# Designing a minibinder for a DUF2225 protein

The target is a DUF2225 domain-containing protein from Lachnospiraceae.

Target sequence: MDANEKNDKEKIDLEKAAIIEKTYTCPVCDKNFHTKAVKASSAKFVATMADLRPIHSNINVTKYDAICCPNCGFSALTKNFTSSTASQRKLIREKIQTNYKSHEEAACDIYTTETAISRMKMALLCTVTKGGKDSEVGNVCLKISWLYQDLADELPEDAPDAAAKKELYLKEADNAAMNAYERLTNARMRESFPIAGMNETTLDYLLAYYASKKGEYQTAMRLLSGVVTSRSISPRLKDKALELKEQVTHLREQEEQ

Starting binder sequence: MSIAEKLARALLLFFTDPEIRKILKKILKEYYKNGGKGEDKYLDIFYDLFFKYEGEFSDFFKF

Folding the sequences together gives this model.
Amino acid sequence: MDANEKNDKEKIDLEKAAIIEKTYTCPVCDKNFHTKAVKASSAKFVATMADLRPIHSNINVTKYDAICCPNCGFSALTKNFTSSTASQRKLIREKIQTNYKSHEEAACDIYTTETAISRMKMALLCTVTKGGKDSEVGNVCLKISWLYQDLADELPEDAPDAAAKKELYLKEADNAAMNAYERLTNARMRESFPIAGMNETTLDYLLAYYASKKGEYQTAMRLLSGVVTSRSISPRLKDKALELKEQVTHLREQEEQ
Amino acid sequence: MSIAEKLARALLLFFTDPEIRKILKKILKEYYKNGGKGEDKYLDIFYDLFFKYEGEFSDFFKF
């Protein structure tokens, strides 16, 4: 076993120790099934990236945040899996279940990031199909963007076509991020907080971040002014908001040259 | 945003193959040219495309 294989096995063993098997009853088909879940208090937080993507030393928690029924295909974020309406379930039965092939899930120790992306995309399809709120659709798109960034981070430096694959994954992350931005912007105008699990200050920071990435610097600065003056802002988020404000100021000046 | 538009955007995130994405964009463009009339027809087309290329749950979900 060479050094890379030993390191990979150690990472798998660490993640495996942080997950458990959880049983769900699917709200659409009423069948019980088992799925992997993050074990309470087991994820060891390291940092939050500029788009609020979480980094932990022992596990990628985002890989386990989609619940997918293997019997009927209904999929959602963990927080939304058990909260459907009768009308939503009817749409899933008509559009997803009728075409879905029931299967037994393949045995695995952990989800690969690729499998997690496929699971989250099923959650996106089901969320749209059931007529889910913009906040729910946007949150799923955000998680897809994070998983593509995680996939890009995982590429070995010496992998075949590594540069081309990284470019593809980051392009897909950007596509998902722009869908998240659009949906969360709509949710901001139409829904009550929390929106996608975020309070007003946190959501406005995230929207400013995406506005900046789109080159909408006036919009980003307006949002950031409200964020940095918030009485409820955490020190960590305030630091991010101040850093982003500096970056936006710099980028705006570069465009004006 | 209509259900047809939402579904097309979801399917564009689902499929990474440029040829499939081109087909999805063409169908969505046609939907807008018709003023969104006949949304159920376009929804059926989007679902047929998804399940045609999805097949069994195996190779269609690779990246």

All structures and binding effects here are computational predictions, with no experimental measurements behind them.

## Charged positions and the first helix

Should changing the binder's aspartate 40 to glutamate be considered a predicted downgrade from the incumbent, the best design so far?

Prediction: Yes, a large downgrade. Asp40, in the third helix, has no steady target contact, and with Glu40 the binder cannot be placed reliably. No lost contact explains this, and the starting design stays.

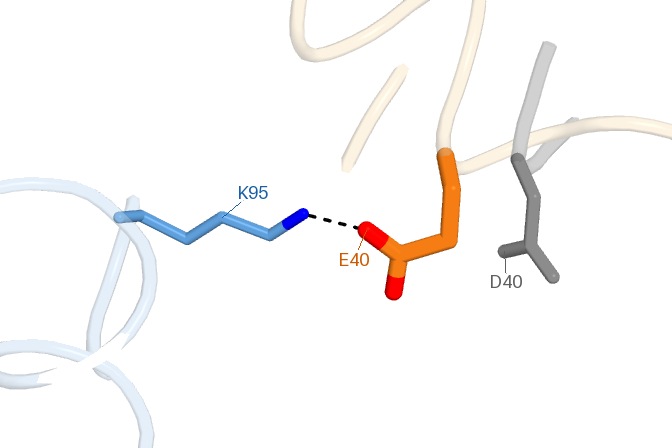
Aspartate 40 to glutamate near target Lys95, with the old side chain gray, the new one orange and target residues blue. Throughout, dashed lines are the polar contacts of just the one model drawn; some don't hold up in repeat predictions, and the text doesn't count them.

Is modelled binding worse or better with arginine 9 to lysine?

Prediction: Much worse. Arg9, in the binder's first helix, forms a salt bridge with target Glu182, while the lysine design finds no dependable pose. Both are positive, so the bridge may need arginine's longer reach and multiple hydrogen-bond donors.

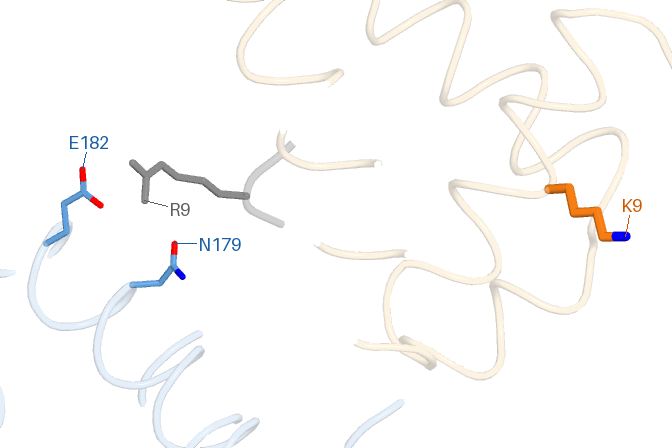
Arginine 9 to lysine, overlaid on the earlier pose beside target Asn179 and Glu182.

Does combining methionine 1 to aspartate, phenylalanine 14 to tryptophan and tyrosine 47 to lysine give the target a stronger predicted partner?

Prediction: No, a far weaker one. In the incumbent, Met1 rests on target Arg183, and Phe14 lies against target Lys121 and hydrogen-bonds to it through the backbone. Tyr47 touches target Lys95 and Thr129, hydrogen-bonding to the latter. The new design has no reliable placement. Lysine beside Lys95 could be repelled, and tryptophan could be too bulky, but neither change is tested alone.

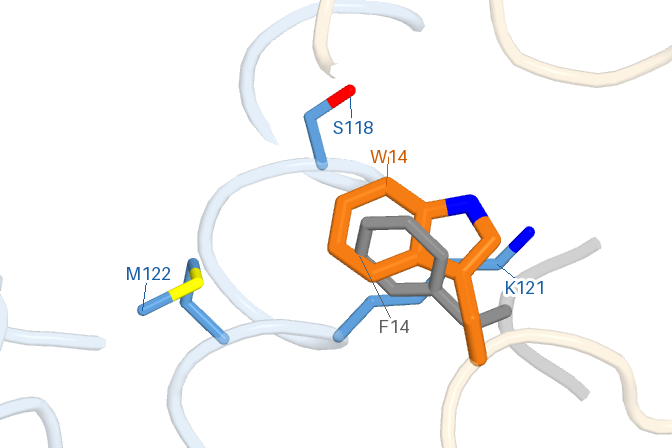
Phenylalanine 14 to tryptophan, with target Ser118, Lys121 and Met122.

Which better describes the lysine 6 to tryptophan design: a stronger predicted binder than the incumbent, or a weaker one?

Prediction: A stronger binder. Lys6 touches target Val128 and Arg183, placing two positive charges close together. Trp6 instead lies against Glu182 and Arg183, plausibly trading repulsion for broad ring contact. Elsewhere, binder Phe51 gains contact with target Ile96 and binder Phe60 with target Met122, while Met1 leaves Arg183. This design becomes the incumbent.

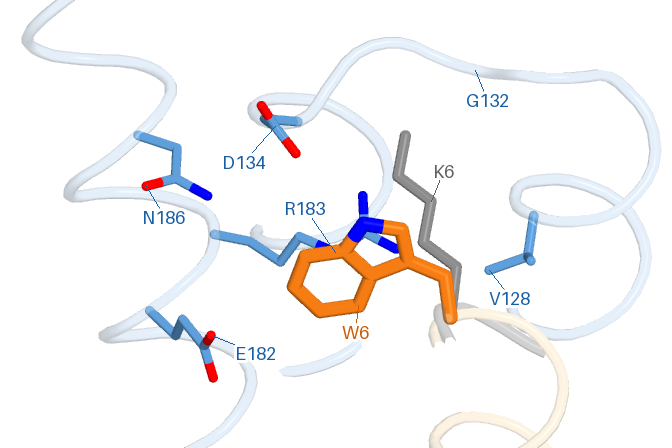
Lysine 6 to tryptophan, with target residues including Val128, Glu182 and Arg183.

## The tail loop and hydrophobic contacts

Is aspartate 59 to proline expected to be a downgrade?

Prediction: Yes, a severe one. Asp59, in the binder's tail loop, makes no lasting target contact, yet the proline design has no trustworthy pose. Proline may restrict the backbone that positions the neighboring phenylalanines, though the contacts cannot show this.

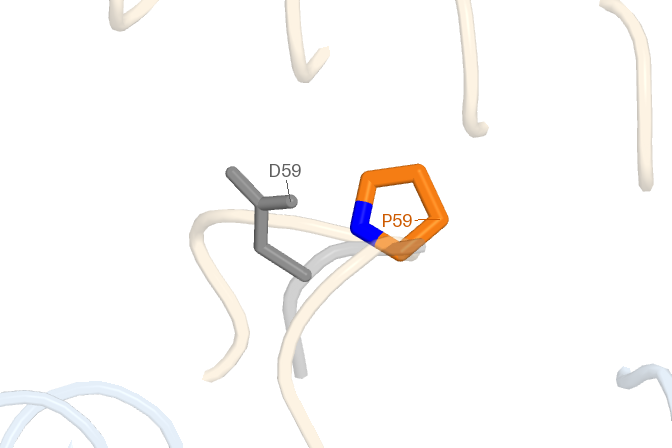
Aspartate 59 to proline, overlaid on the earlier pose, with no target residue close enough to draw.

Is predicted binding worse or better with leucine 13 to aspartate, glutamate 54 to aspartate and phenylalanine 61 to tyrosine?

Prediction: Much worse. Binder Leu13 nestles among target Leu124, Asn175, Ala176 and Asn179, and its backbone hydrogen-bonds to Lys121. Glu54 only grazes target Lys101, and Phe61 leans on target Tyr100 and His103. The changed binder docks without confidence. Burying a charge at position 13 is a likely cost, though the other changes may contribute.

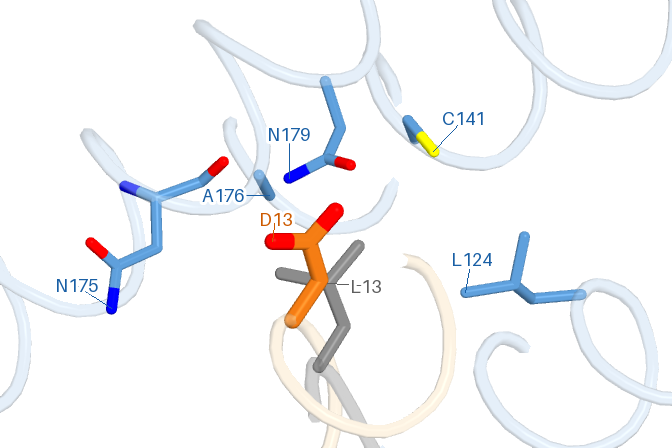
Leucine 13 to aspartate, overlaid on the earlier pose among target Leu124, Cys141, Asn175, Ala176 and Asn179.

Do isoleucine 3 to glutamine, phenylalanine 60 to proline and lysine 62 to histidine together make a stronger predicted partner?

Prediction: No, a much weaker one, with no settled pose. Binder Ile3 has no steady contact and Lys62 merely brushes target Ala106, whereas Phe60 covers target Ser118, Arg119 and Met122. Losing that ring is the apparent suspect, but this design cannot separate the changes.

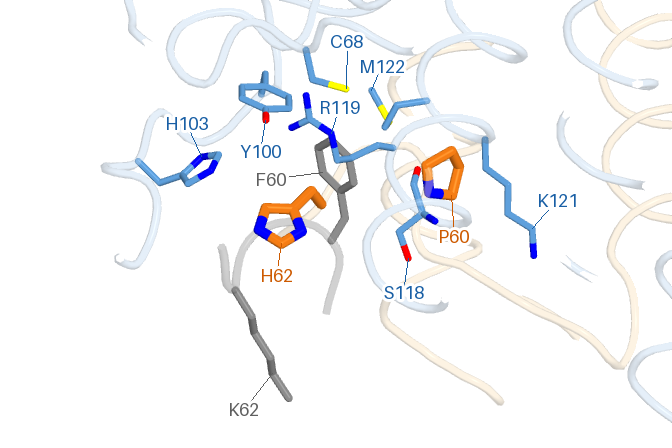
Phenylalanine 60 to proline and lysine 62 to histidine, overlaid on the earlier pose near target His103, Ser118, Arg119 and Met122.

With alanine 10 to glycine, phenylalanine 14 to leucine and lysine 62 to phenylalanine, is the predicted binder stronger or weaker?

Prediction: Far weaker. Binder Ala10 fits against target Leu124 and Val128, Phe14 against Lys121 and Met122, and Lys62 skims Ala106. No dependable arrangement emerges after the changes. Glycine can loosen a helix and leucine offers less surface than phenylalanine, but each change's share is unknown.

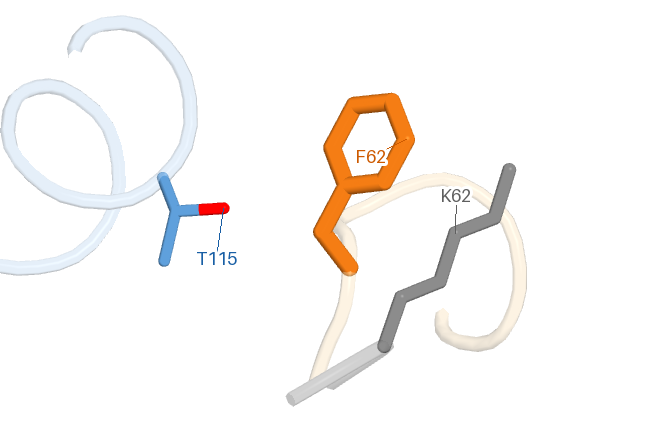
Lysine 62 to phenylalanine, with target Thr115.

Should phenylalanine 60 to proline, on its own, count as a predicted downgrade?

Prediction: Yes, a large one. The ring that covers target Ser118, Arg119 and Met122 is gone, and the binder's placement becomes uncertain. This change alone is enough to harm the present incumbent, which may depend on that packing or on the loop's shape.

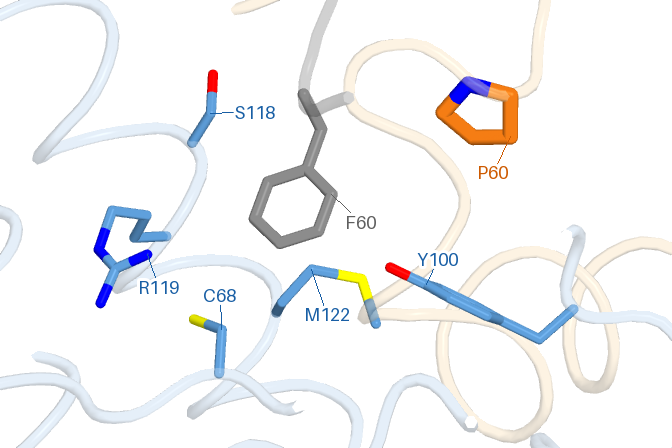
Phenylalanine 60 to proline, overlaid on the earlier pose near target Cys68, Tyr100, Ser118, Arg119 and Met122.

Is computed binding worse or better with phenylalanine 57 to leucine?

Prediction: Neither; it is about unchanged. Phe57, in the binder's third helix, touches target Tyr100 in the starting design but has no steady contact in the incumbent. Leu57 has none either, suggesting the ring is dispensable here. The incumbent stays.

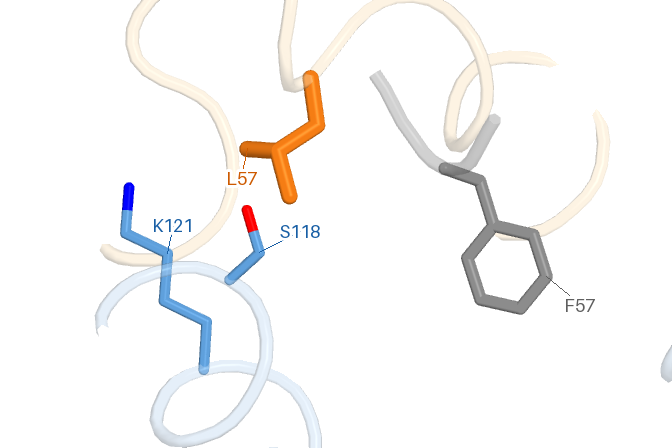
Phenylalanine 57 to leucine, with the old binder overlaid on the new pose near target Ser118 and Lys121.

Does leucine 12 to methionine give the target a stronger predicted partner?

Prediction: No, a far weaker one. Neither side chain at this first-helix position steadily touches the target, so the contacts leave the result unexplained. Leucine may support the binder's own fold.

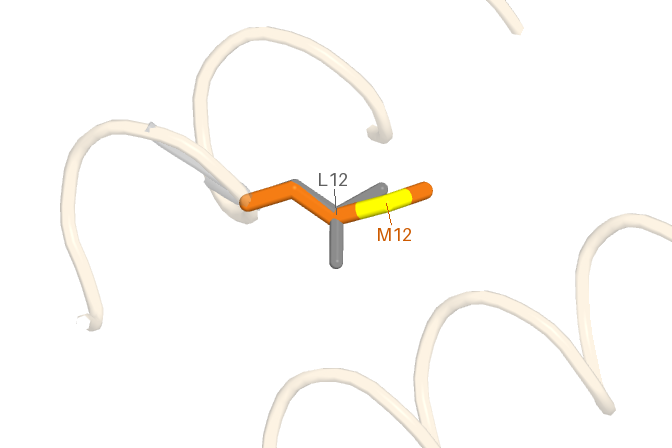
Leucine 12 to methionine, with no target residue close enough to draw.

Which describes the design with phenylalanine 51 to glycine, phenylalanine 60 to leucine and phenylalanine 63 to leucine: a stronger predicted binder or a weaker one?

Prediction: A much weaker one. Phe51 meets target Ile96 and Asn99, Phe60 covers Ser118, Arg119 and Met122, and Phe63 rests on Thr115 and Arg119. Without these rings the binder has no convincing pose. Their combined surface probably matters, though no single loss can be blamed.

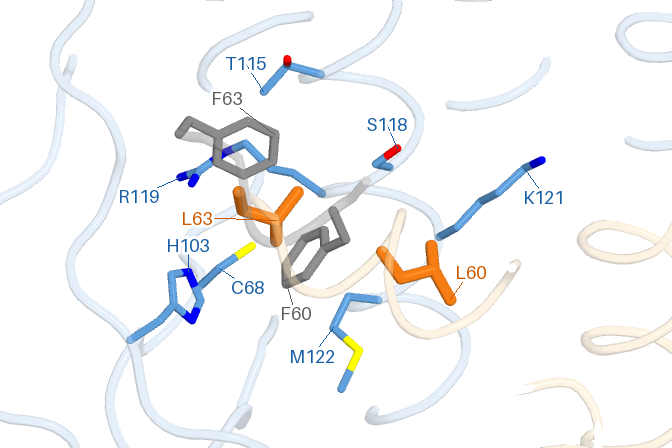
Phenylalanine 60 to leucine and phenylalanine 63 to leucine, with target residues including Thr115, Ser118, Arg119 and Met122.

## Around the target's lysines

Is combining tryptophan 6 to lysine, threonine 16 to glutamate and phenylalanine 60 to proline a predicted downgrade?

Prediction: No, an upgrade. Thr16, in the loop after the binder's first helix, only touches target Glu172. Glu16 forms a salt bridge with target Lys121, and both contacts and hydrogen-bonds to Tyr148. Lys6 gives up Trp6's contact with Glu182 and again sits near the like charge of Arg183, which Met1 touches once more. Pro60 makes none of Phe60's contacts.

The other two changes each go against an earlier result, so Glu16 is the likeliest source of the gain, though it is not isolated. Phe60 is evidently not essential in every setting. All three changes carry forward.

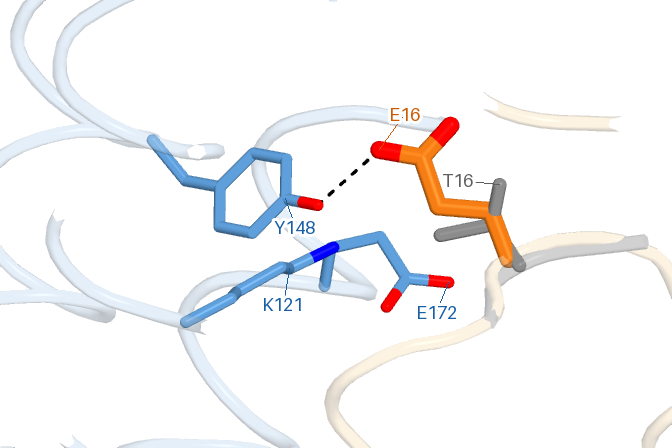
Threonine 16 to glutamate, with target Lys121, Tyr148 and Glu172.

Is modelled binding worse or better with isoleucine 3 to glutamine, leucine 13 to isoleucine and lysine 62 to histidine?

Prediction: Better. Gln3 hydrogen-bonds to the backbone of target Val128, where Ile3 has no steady contact. Ile13 keeps the backbone bond to Lys121 and the packing against Leu124 and Asn179, exchanging Asn175 and Ala176 for hydrophobic Ile144. Position 62 stays marginal, shifting from target Thr115 and Arg119 to His103 and Ala106. The new bond and the nonpolar fit may both help, and all three changes are kept.

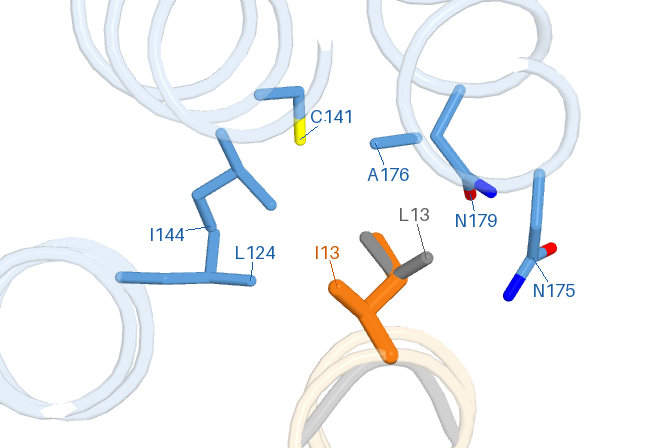
Leucine 13 to isoleucine, with target Leu124, Cys141, Ile144, Asn175, Ala176 and Asn179.

Does aspartate 40 to glutamate make a stronger predicted partner than the present incumbent?

Prediction: No, a roughly equivalent one. Asp40 has no steady contact, while the longer Glu40 forms a salt bridge with target Lys95. Binder Asp44 already pairs with that lysine, so a second acid may add little. The change is not kept, and its very different result in the starting design shows how much context matters.

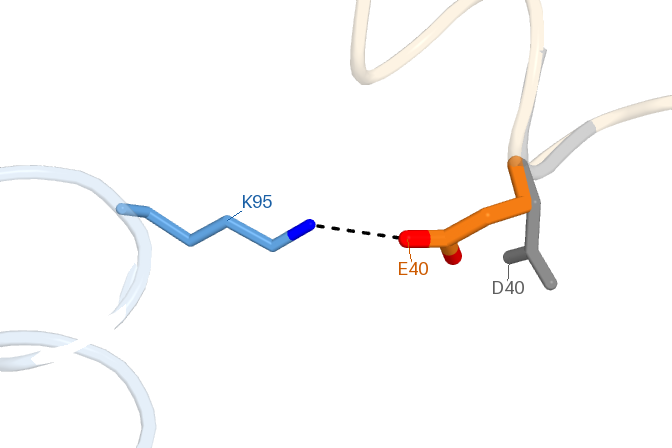
Aspartate 40 to glutamate, with target Lys95.

## The whole interface

The best design carries Gln3, Ile13, Glu16, Pro60 and His62. It is predicted to bind far better than the starting design, with a confidently modelled interface.

Final binder sequence: MSQAEKLARALLIFFEDPEIRKILKKILKEYYKNGGKGEDKYLDIFYDLFFKYEGEFSDPFHF

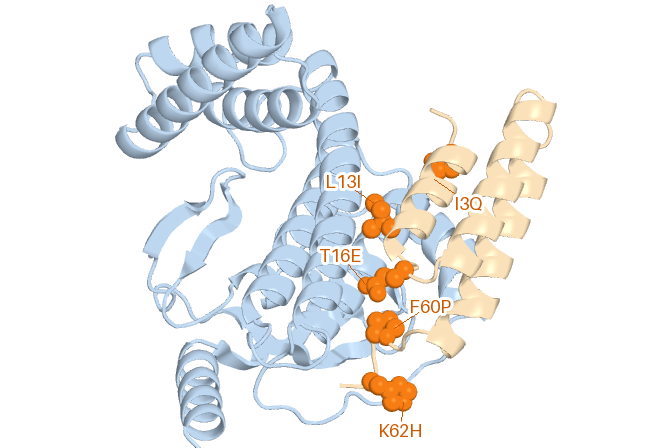
The final complex, with the target pale blue, the binder pale orange and side chains that differ from the start as orange spheres.

The predictions favor a nonpolar center with polar anchors around it. On the binder, Ala10 and Ile13 meet target Leu124, with Ile13 also reaching Ile144. Aromatic rings at 14, 47, 50, 51, 61 and 63 cover a surface including target Met122, Thr129, Leu125, Ile96 and Arg119.

The favored anchors are glutamate at 16 for target Lys121 and Tyr148, arginine at 9 for Glu182, and glutamine at 3 for the Val128 backbone. Binder Arg21 and Asp44, never varied, pair with target Glu172 and Lys95.

The predictions argue against lysine at 9, methionine at 12 and proline at 59 and, less directly, against a charge at 13 or removing several rings together. Tryptophan at 6 helps in the one setting tested but is not required, and proline at 60 is tolerated only in the designs that also carry Glu16 and Lys6.